Interviewer: The target is the regulatory protein RecX from an unclassified Chloroflexota bacterium, possibly one domain of it: MQENSEGLLDNDETILVMVHKRIRKRAGYDLDSEDITRALGELGYPLTEDEVLEGLGHLKREGYIRAFEDTDETVRRNPRIVRYWGLEITPEGAMKAIDLMNQFRYGA

The starting binder is a nanobody, numbered sequentially along its chain: QVQLVESGGGLVQAGDSLRLSCAASGRTSSIFFMGWFRQAPGKERERVASINVISGRTDYADSVKGRFTISRDNAKRTLYLQMNTLKPEDTAVYYCAALSGSNEQYWGQGTQVTVSS

The two are predicted to dock like this:
Amino acid sequence: MQENSEGLLDNDETILVMVHKRIRKRAGYDLDSEDITRALGELGYPLTEDEVLEGLGHLKREGYIRAFEDTDETVRRNPRIVRYWGLEITPEGAMKAIDLMNQFRYGA
Amino acid sequence: QVQLVESGGGLVQAGDSLRLSCAASGRTSSIFFMGWFRQAPGKERERVASINVISGRTDYADSVKGRFTISRDNAKRTLYLQMNTLKPEDTAVYYCAALSGSNEQYWGQGTQVTVSS
């Protein structure tokens, strides 16, 4: 897994672009992490649920998304995230996603 | 910085209704997402209902659609869950939760709902 100098992993960038695309197309309900996993699989970019959760955590920490973390209460001192609910993209996240989509379209 | 306190839980019979309340205090102006979660013994916690307080979008778990209604009174800074046609499988501790625009999230202490058959 490769990291860029901004602390984002390659998966993080792909997940952010998917969040941006899905938020623009959602129809009357909030987006969650399972929606992202499914959408990536449908595009032929299969990430595991754990990889998606890890990437969403990075994006949240970096301020690119907002999301409610749903955690496994059996590990309360070091809770493991099992779902993100209510995904929203921040202005910074949207700008980054647009830049990344331009990179994907025109190459690096 | 935000405190959430649930109330309204109790013991009821199947078919009854209950209304849960969640009083929010502190720096509540930045809260944009709130929800009700529940956990029964031995089960994972599940989202019951949620509301995006900016857009007004609501969402519900399939098991409660048509029976439960989430609502919010901004003036009172209170989130409600109206639970109609209660079933024994609705028995759980119900938690209020909130998320701020700075990605800080808050939980209440929970209120027990017990539905006897």

Designer: Every structure and every effect of a mutation here is inferred by computation, not measured.

Interviewer: With F32Y/F33Y/N103S, does the binder become less sticky toward the target?

Designer: Yes, it is predicted to be less sticky, so the starting design remains our template. In CDR1, the binder's F32 rests against target R66 and E88, and F33 against F68 and G86. In CDR3, N103 touches target K60 and R66 and hydrogen-bonds to the backbone of I65 and A67. Serine may be too short for those bonds, but the mutant has no reliable pose and the three effects can't be separated.

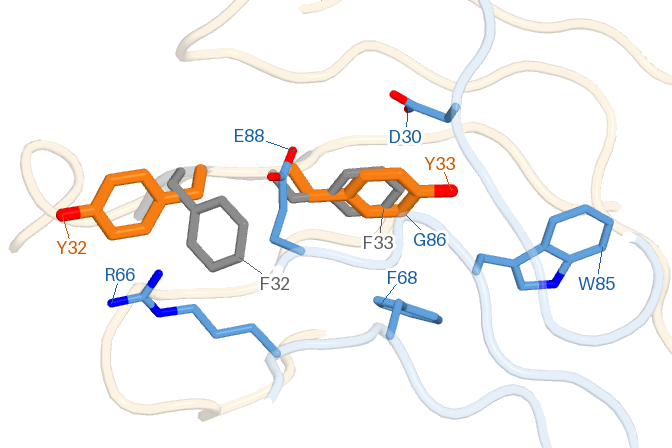
F32Y and F33Y near target R66, F68, G86 and E88, with old side chains gray, new ones orange and target residues blue. Only one of the repeated predictions is pictured each time, with dashes for its possible hydrogen bonds; the description keeps to bonds found in a majority of the models.

Interviewer: What's Q105D likely to do to binding?

Designer: Likely diminish it greatly, leaving no dependable pose. Q105, in CDR3, lies against target F68 and E69 and hydrogen-bonds to E69's backbone. Aspartate is shorter, has no side-chain hydrogen to donate and brings a negative charge toward a glutamate. Any of these could explain the loss.

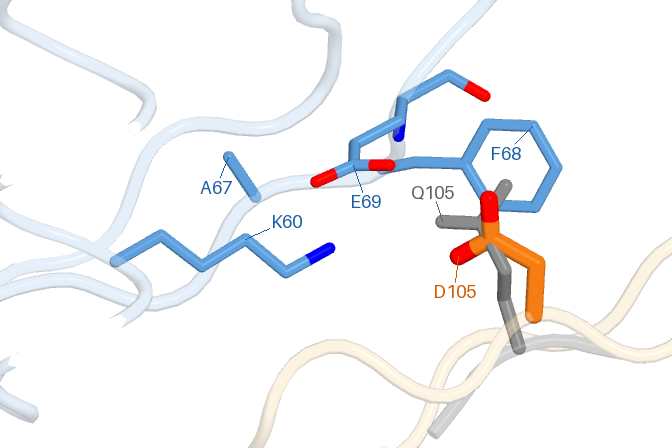
Q105D laid onto the template's pose, near target F68 and E69.

Interviewer: Before I put F32Y alone on the order sheet, does it hurt binding?

Designer: No, it is predicted to help, and this becomes the template. Tyrosine sits against target R66 and E88 just as phenylalanine does, so the contacts don't explain the gain, though a hydroxyl plausibly suits such charged neighbours. This suggests the first mutant's trouble involves F33Y, N103S or both.

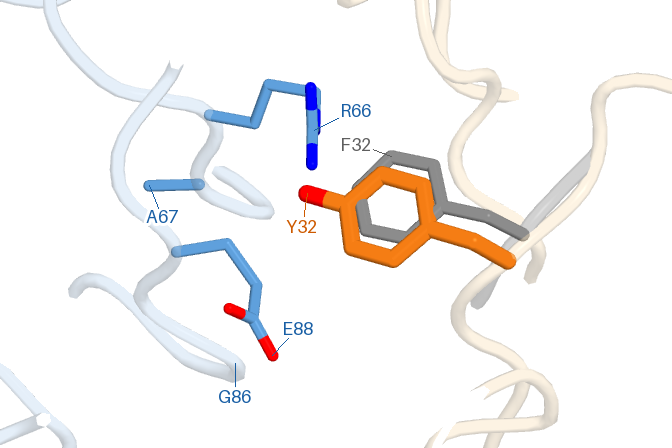
F32Y beside target R66, A67, G86 and E88.

Interviewer: Would you keep Y32L/G101L/N103Y or drop it?

Designer: Drop it; predicted binding suffers badly, and the binder can't be placed with confidence. The mutant removes the ring beside target R66 and E88, enlarges a CDR3 glycine that only grazes R66, and replaces N103's backbone-bonding amide with a bulky ring. Any of the three could contribute.

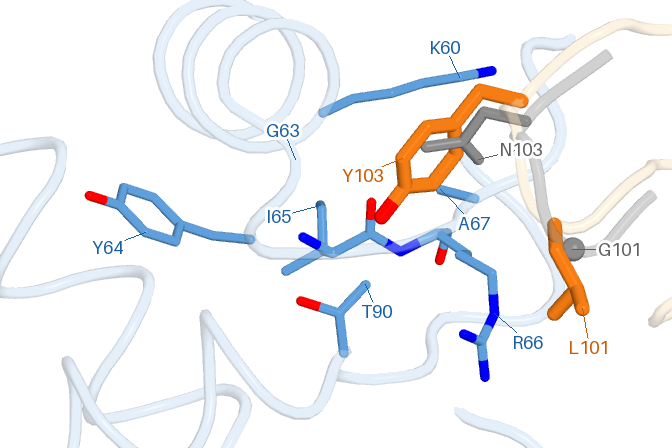
G101L and N103Y laid onto the template's pose, near target K60, I65, R66 and A67.

Interviewer: Does R57E/L99P bind more tightly or more loosely than the template?

Designer: Far more loosely, by prediction, with no trustworthy pose. R57, in CDR2, lies against target R26, G28 and Y29, so reversing its charge could relieve repulsion from R26. But L99, in CDR3, covers target A67 and F68, and proline there removes a backbone hydrogen-bond donor and may distort the loop. That could mask a benefit, or glutamate could itself be harmful.

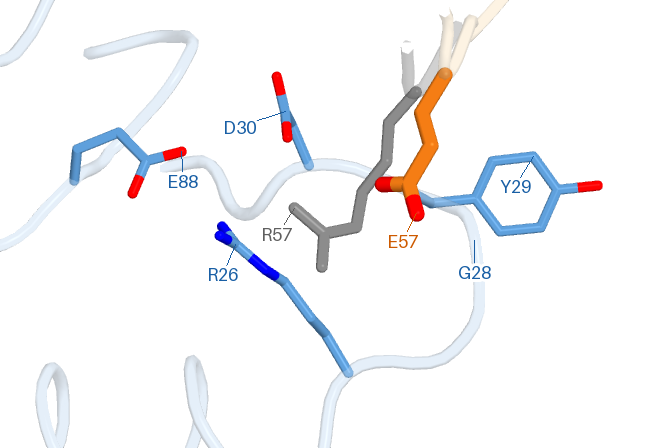
R57E laid onto the template's pose, near target R26, G28, Y29 and D30.

Interviewer: Tell me whether Y32F/F33L/D59N gains or loses affinity.

Designer: It loses a great deal of predicted affinity, and its placement is uncertain. Y32F undoes the earlier gain, F33L removes a ring lying against target F68, W85 and G86, and D59N neutralizes a CDR2 residue touching target Y29. Since the starting design docks with F32, I suspect the other two contribute, though neither is isolated.

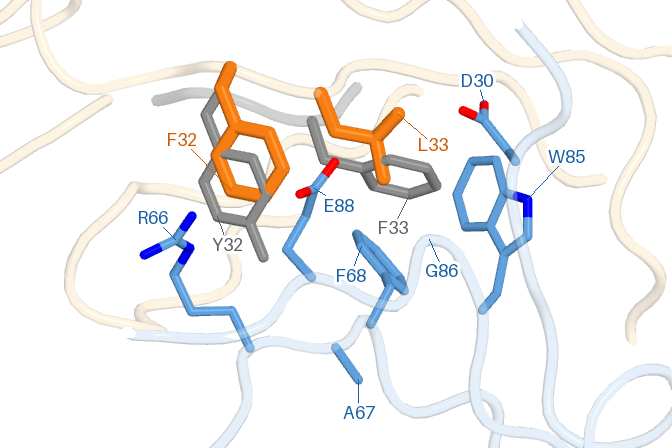
Y32F and F33L near target R66, F68, W85, G86 and E88.

Interviewer: With A97W/Y106M, does the binder become less sticky?

Designer: Yes, much less in the prediction, which finds no convincing pose. Both are in CDR3, where A97 sits against target F68 and Y106 makes no lasting target contact. Binder F33, F37 and W107 already surround F68, so tryptophan may not fit. Y106M could also disturb the loop.

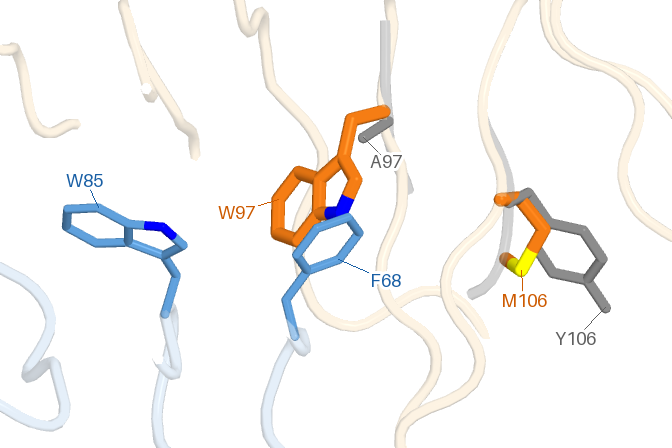
A97W and Y106M laid onto the template's pose, with target F68 and W85.

Interviewer: What's S55T/R57Y/E104D likely to do to binding?

Designer: Likely enhance it, so all three enter the template. Y57 keeps contact with target G28 and Y29 without holding a positive charge near R26, which is a plausible reason. Nearby in CDR2, T55 now brushes R26, while CDR3 position 104 has no steady contact before or after. No single mutation can be credited.

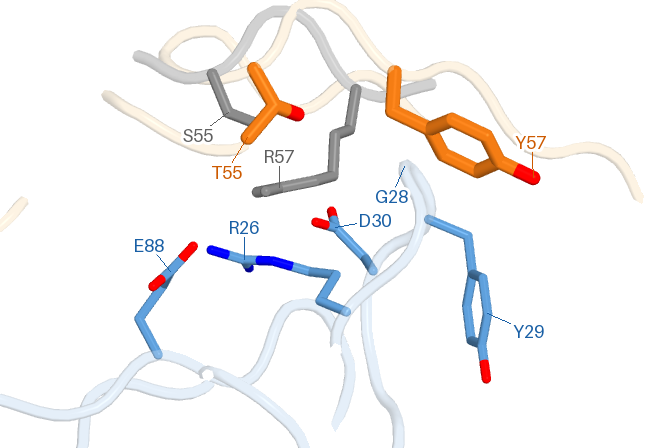
S55T and R57Y near target R26, G28 and Y29.

Interviewer: Before I order Y32R/Y57E/N103S, does it hurt binding?

Designer: Yes, predicted binding suffers severely, and no clear pose emerges. In this template, Y32 also hydrogen-bonds to the backbone of target G86. Arginine there might pair with E88, but it would also face R66's positive charge. The mutant additionally gives up Y57's ring against target G28 and Y29 and N103's amide, so the cause is unresolved.

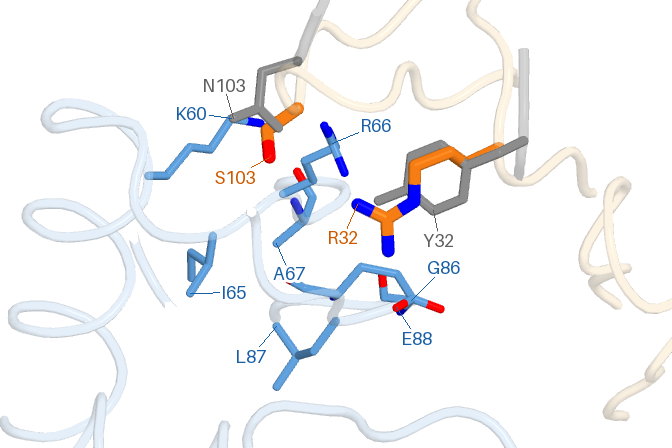
Y32R and N103S laid onto the template's pose, near target K60, I65, R66, A67 and E88.

Interviewer: Keep L99A/G101K or drop it?

Designer: Keep it as the new template; predicted binding improves. A99 still touches target F68 but no longer A67. K101 retains glycine's backbone hydrogen bond to target R66 and also lies against that residue, despite their like charges. Binder Y32 gains a hydrogen bond to A67's backbone. Perhaps alanine makes room for it, though the two mutations aren't tested apart.

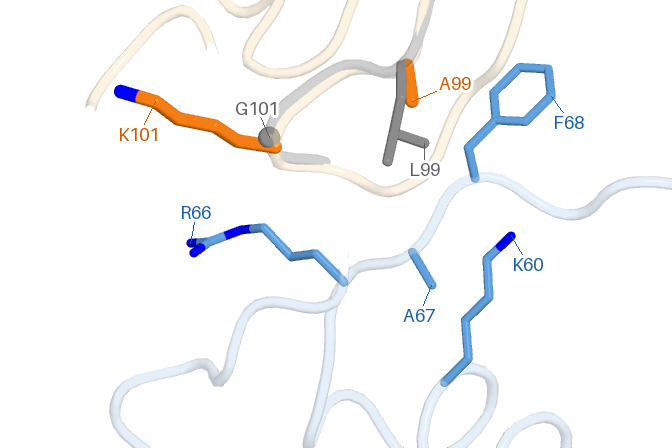
L99A and G101K near target R66, A67 and F68.

Interviewer: Does S29D/I54N bind more tightly or more loosely?

Designer: Neither; it is expected to bind about as well, and the template stands. Position 29, in CDR1, makes no stable target contact as either residue. In CDR2, I54 has none either, and asparagine only just reaches target E88, so the interface hardly changes.

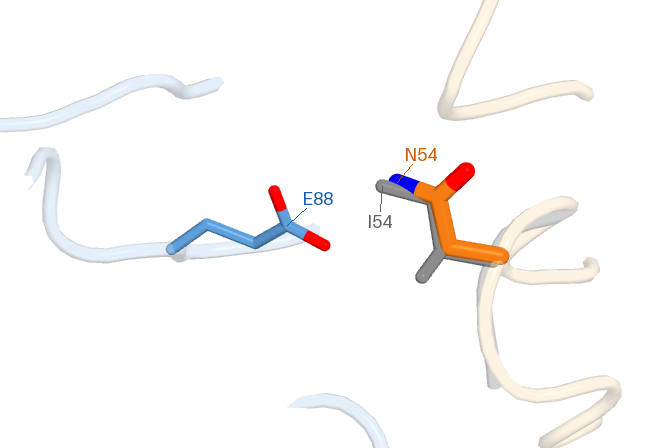
I54N near target E88.

Interviewer: Does Y32N gain or lose affinity?

Designer: It loses heavily in the prediction, with no credible pose. Y32 lies against target R66 and E88 and bonds to the backbone of both A67 and G86. Asparagine can hydrogen-bond, but probably lacks the reach and broad surface. With phenylalanine workable and tyrosine better, this site seems to want a ring with a polar tip.

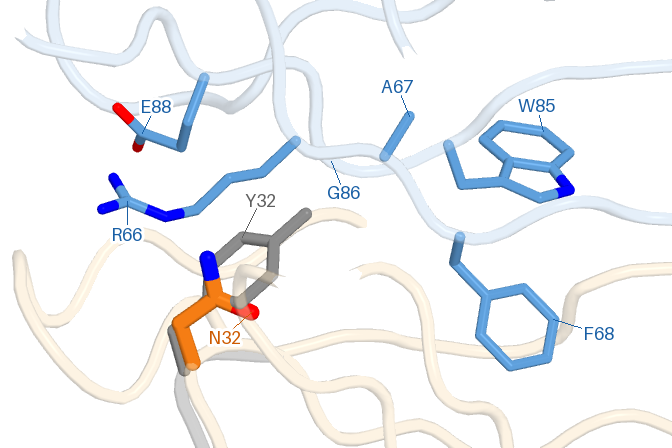
Y32N laid onto the template's pose, near target R66, A67, G86 and E88.

Interviewer: With T58V, does the binder become less sticky?

Designer: No, it is modelled as about equally sticky, so we keep threonine. This CDR2 residue skims target G28 and Y29, and valine skims only G28. Elsewhere, binder I54 meets target E88, D59 nears the like-charged D30, and R45 loses contact with E73. Together these shifts make little difference, and the hydroxyl seems dispensable.

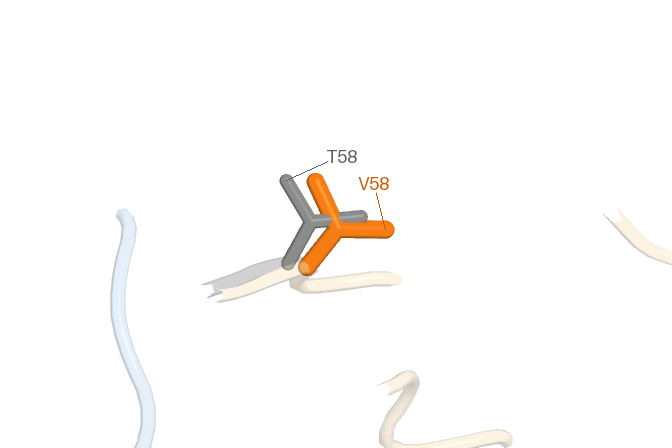
T58V, with no target residue close enough to be drawn.

Interviewer: What's Y57L likely to do to binding?

Designer: Likely next to nothing, and tyrosine stays. In this template it contacts target R26, G28 and Y29, and leucine does the same. An uncharged side chain of reasonable bulk appears sufficient, aromatic or not.

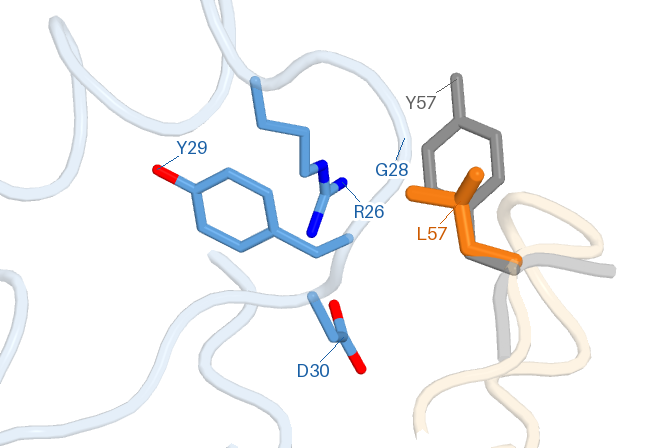
Y57L near target R26, G28 and Y29.

Interviewer: Before N103V goes on the order sheet, does it hurt binding?

Designer: Yes, the predicted loss is large, and the pose becomes unreliable. Asparagine rests against target K60 and R66 and bonds to the backbone of I65 and A67. Valine is similar in size, but its branched, nonpolar side chain can't hydrogen-bond. The amide probably anchors CDR3, which also fits the poorer results of the mutants with serine or tyrosine here.

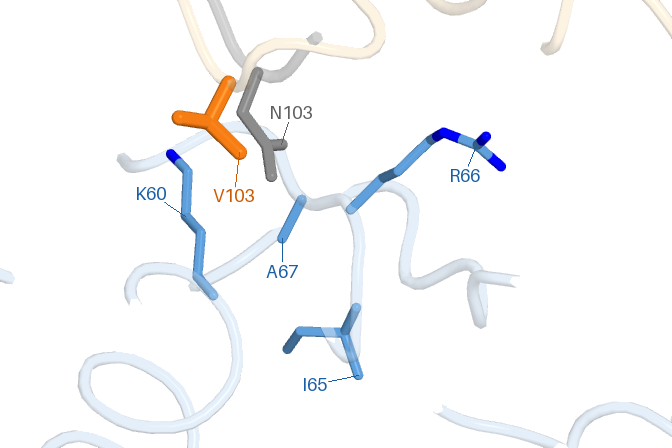
N103V laid onto the template's pose, near target K60, I65, R66 and A67.

Interviewer: Would you keep V53L/I54N/S100T or drop it?

Designer: Keep all three; computed binding improves. N54 now hydrogen-bonds to target E88, which isoleucine's side chain cannot do. Its neighbour at 53 has no steady contact either way, and T100, in CDR3, newly grazes target R66. Since I54N makes little difference when paired with S29D, the other two may help position it, but that is untested.

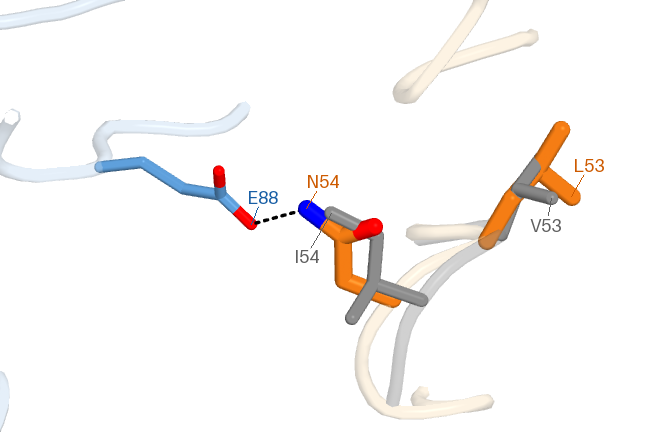
V53L and I54N with target E88.

Interviewer: Which design comes out best overall?

Designer: That last mutant, which has a confident modelled interface and far better predicted binding than the start. It carries F32Y/V53L/I54N/S55T/R57Y/L99A/S100T/G101K/E104D: QVQLVESGGGLVQAGDSLRLSCAASGRTSSIYFMGWFRQAPGKERERVASINLNTGYTDYADSVKGRFTISRDNAKRTLYLQMNTLKPEDTAVYYCAAATKSNDQYWGQGTQVTVSS

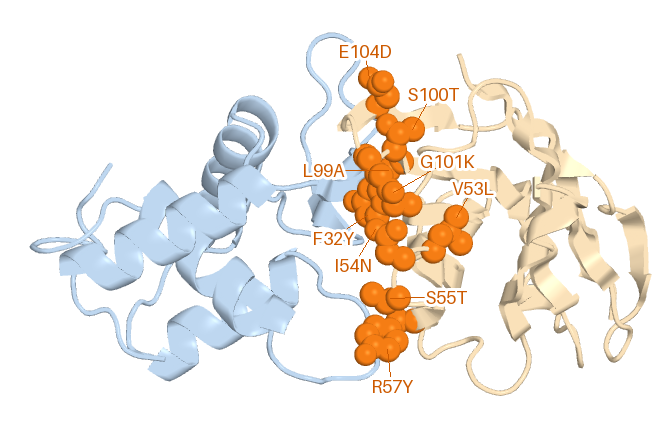
The whole final complex, with the target pale blue, the binder pale orange and side chains that differ from the start as orange spheres.

Interviewer: What does this target want from a binder?

Designer: The predictions favor a nonpolar cradle around target F68, formed by binder F33, F37, A97, A99 and W107, with F33, F37 and R47 also covering W85. They also favor hydrogen bonds to the target's exposed backbone: Y32 to A67 and G86, K101's backbone to R66, N103 to I65 and A67, and Q105 to E69. Single mutations most clearly support tyrosine at 32 and amides at 103 and 105.

Around that core, binder N52 and N54 bond to target E88, and framework R45 forms a salt bridge with D70. Position 57 takes tyrosine or leucine, and 58 takes threonine or valine.

The predictions disfavor a small residue at 32, a nonpolar one at 103 and an acid at 105. Replacing F33, or using glutamate at 57, tryptophan at 97 or proline at 99, also looks risky, though those appear only alongside other mutations.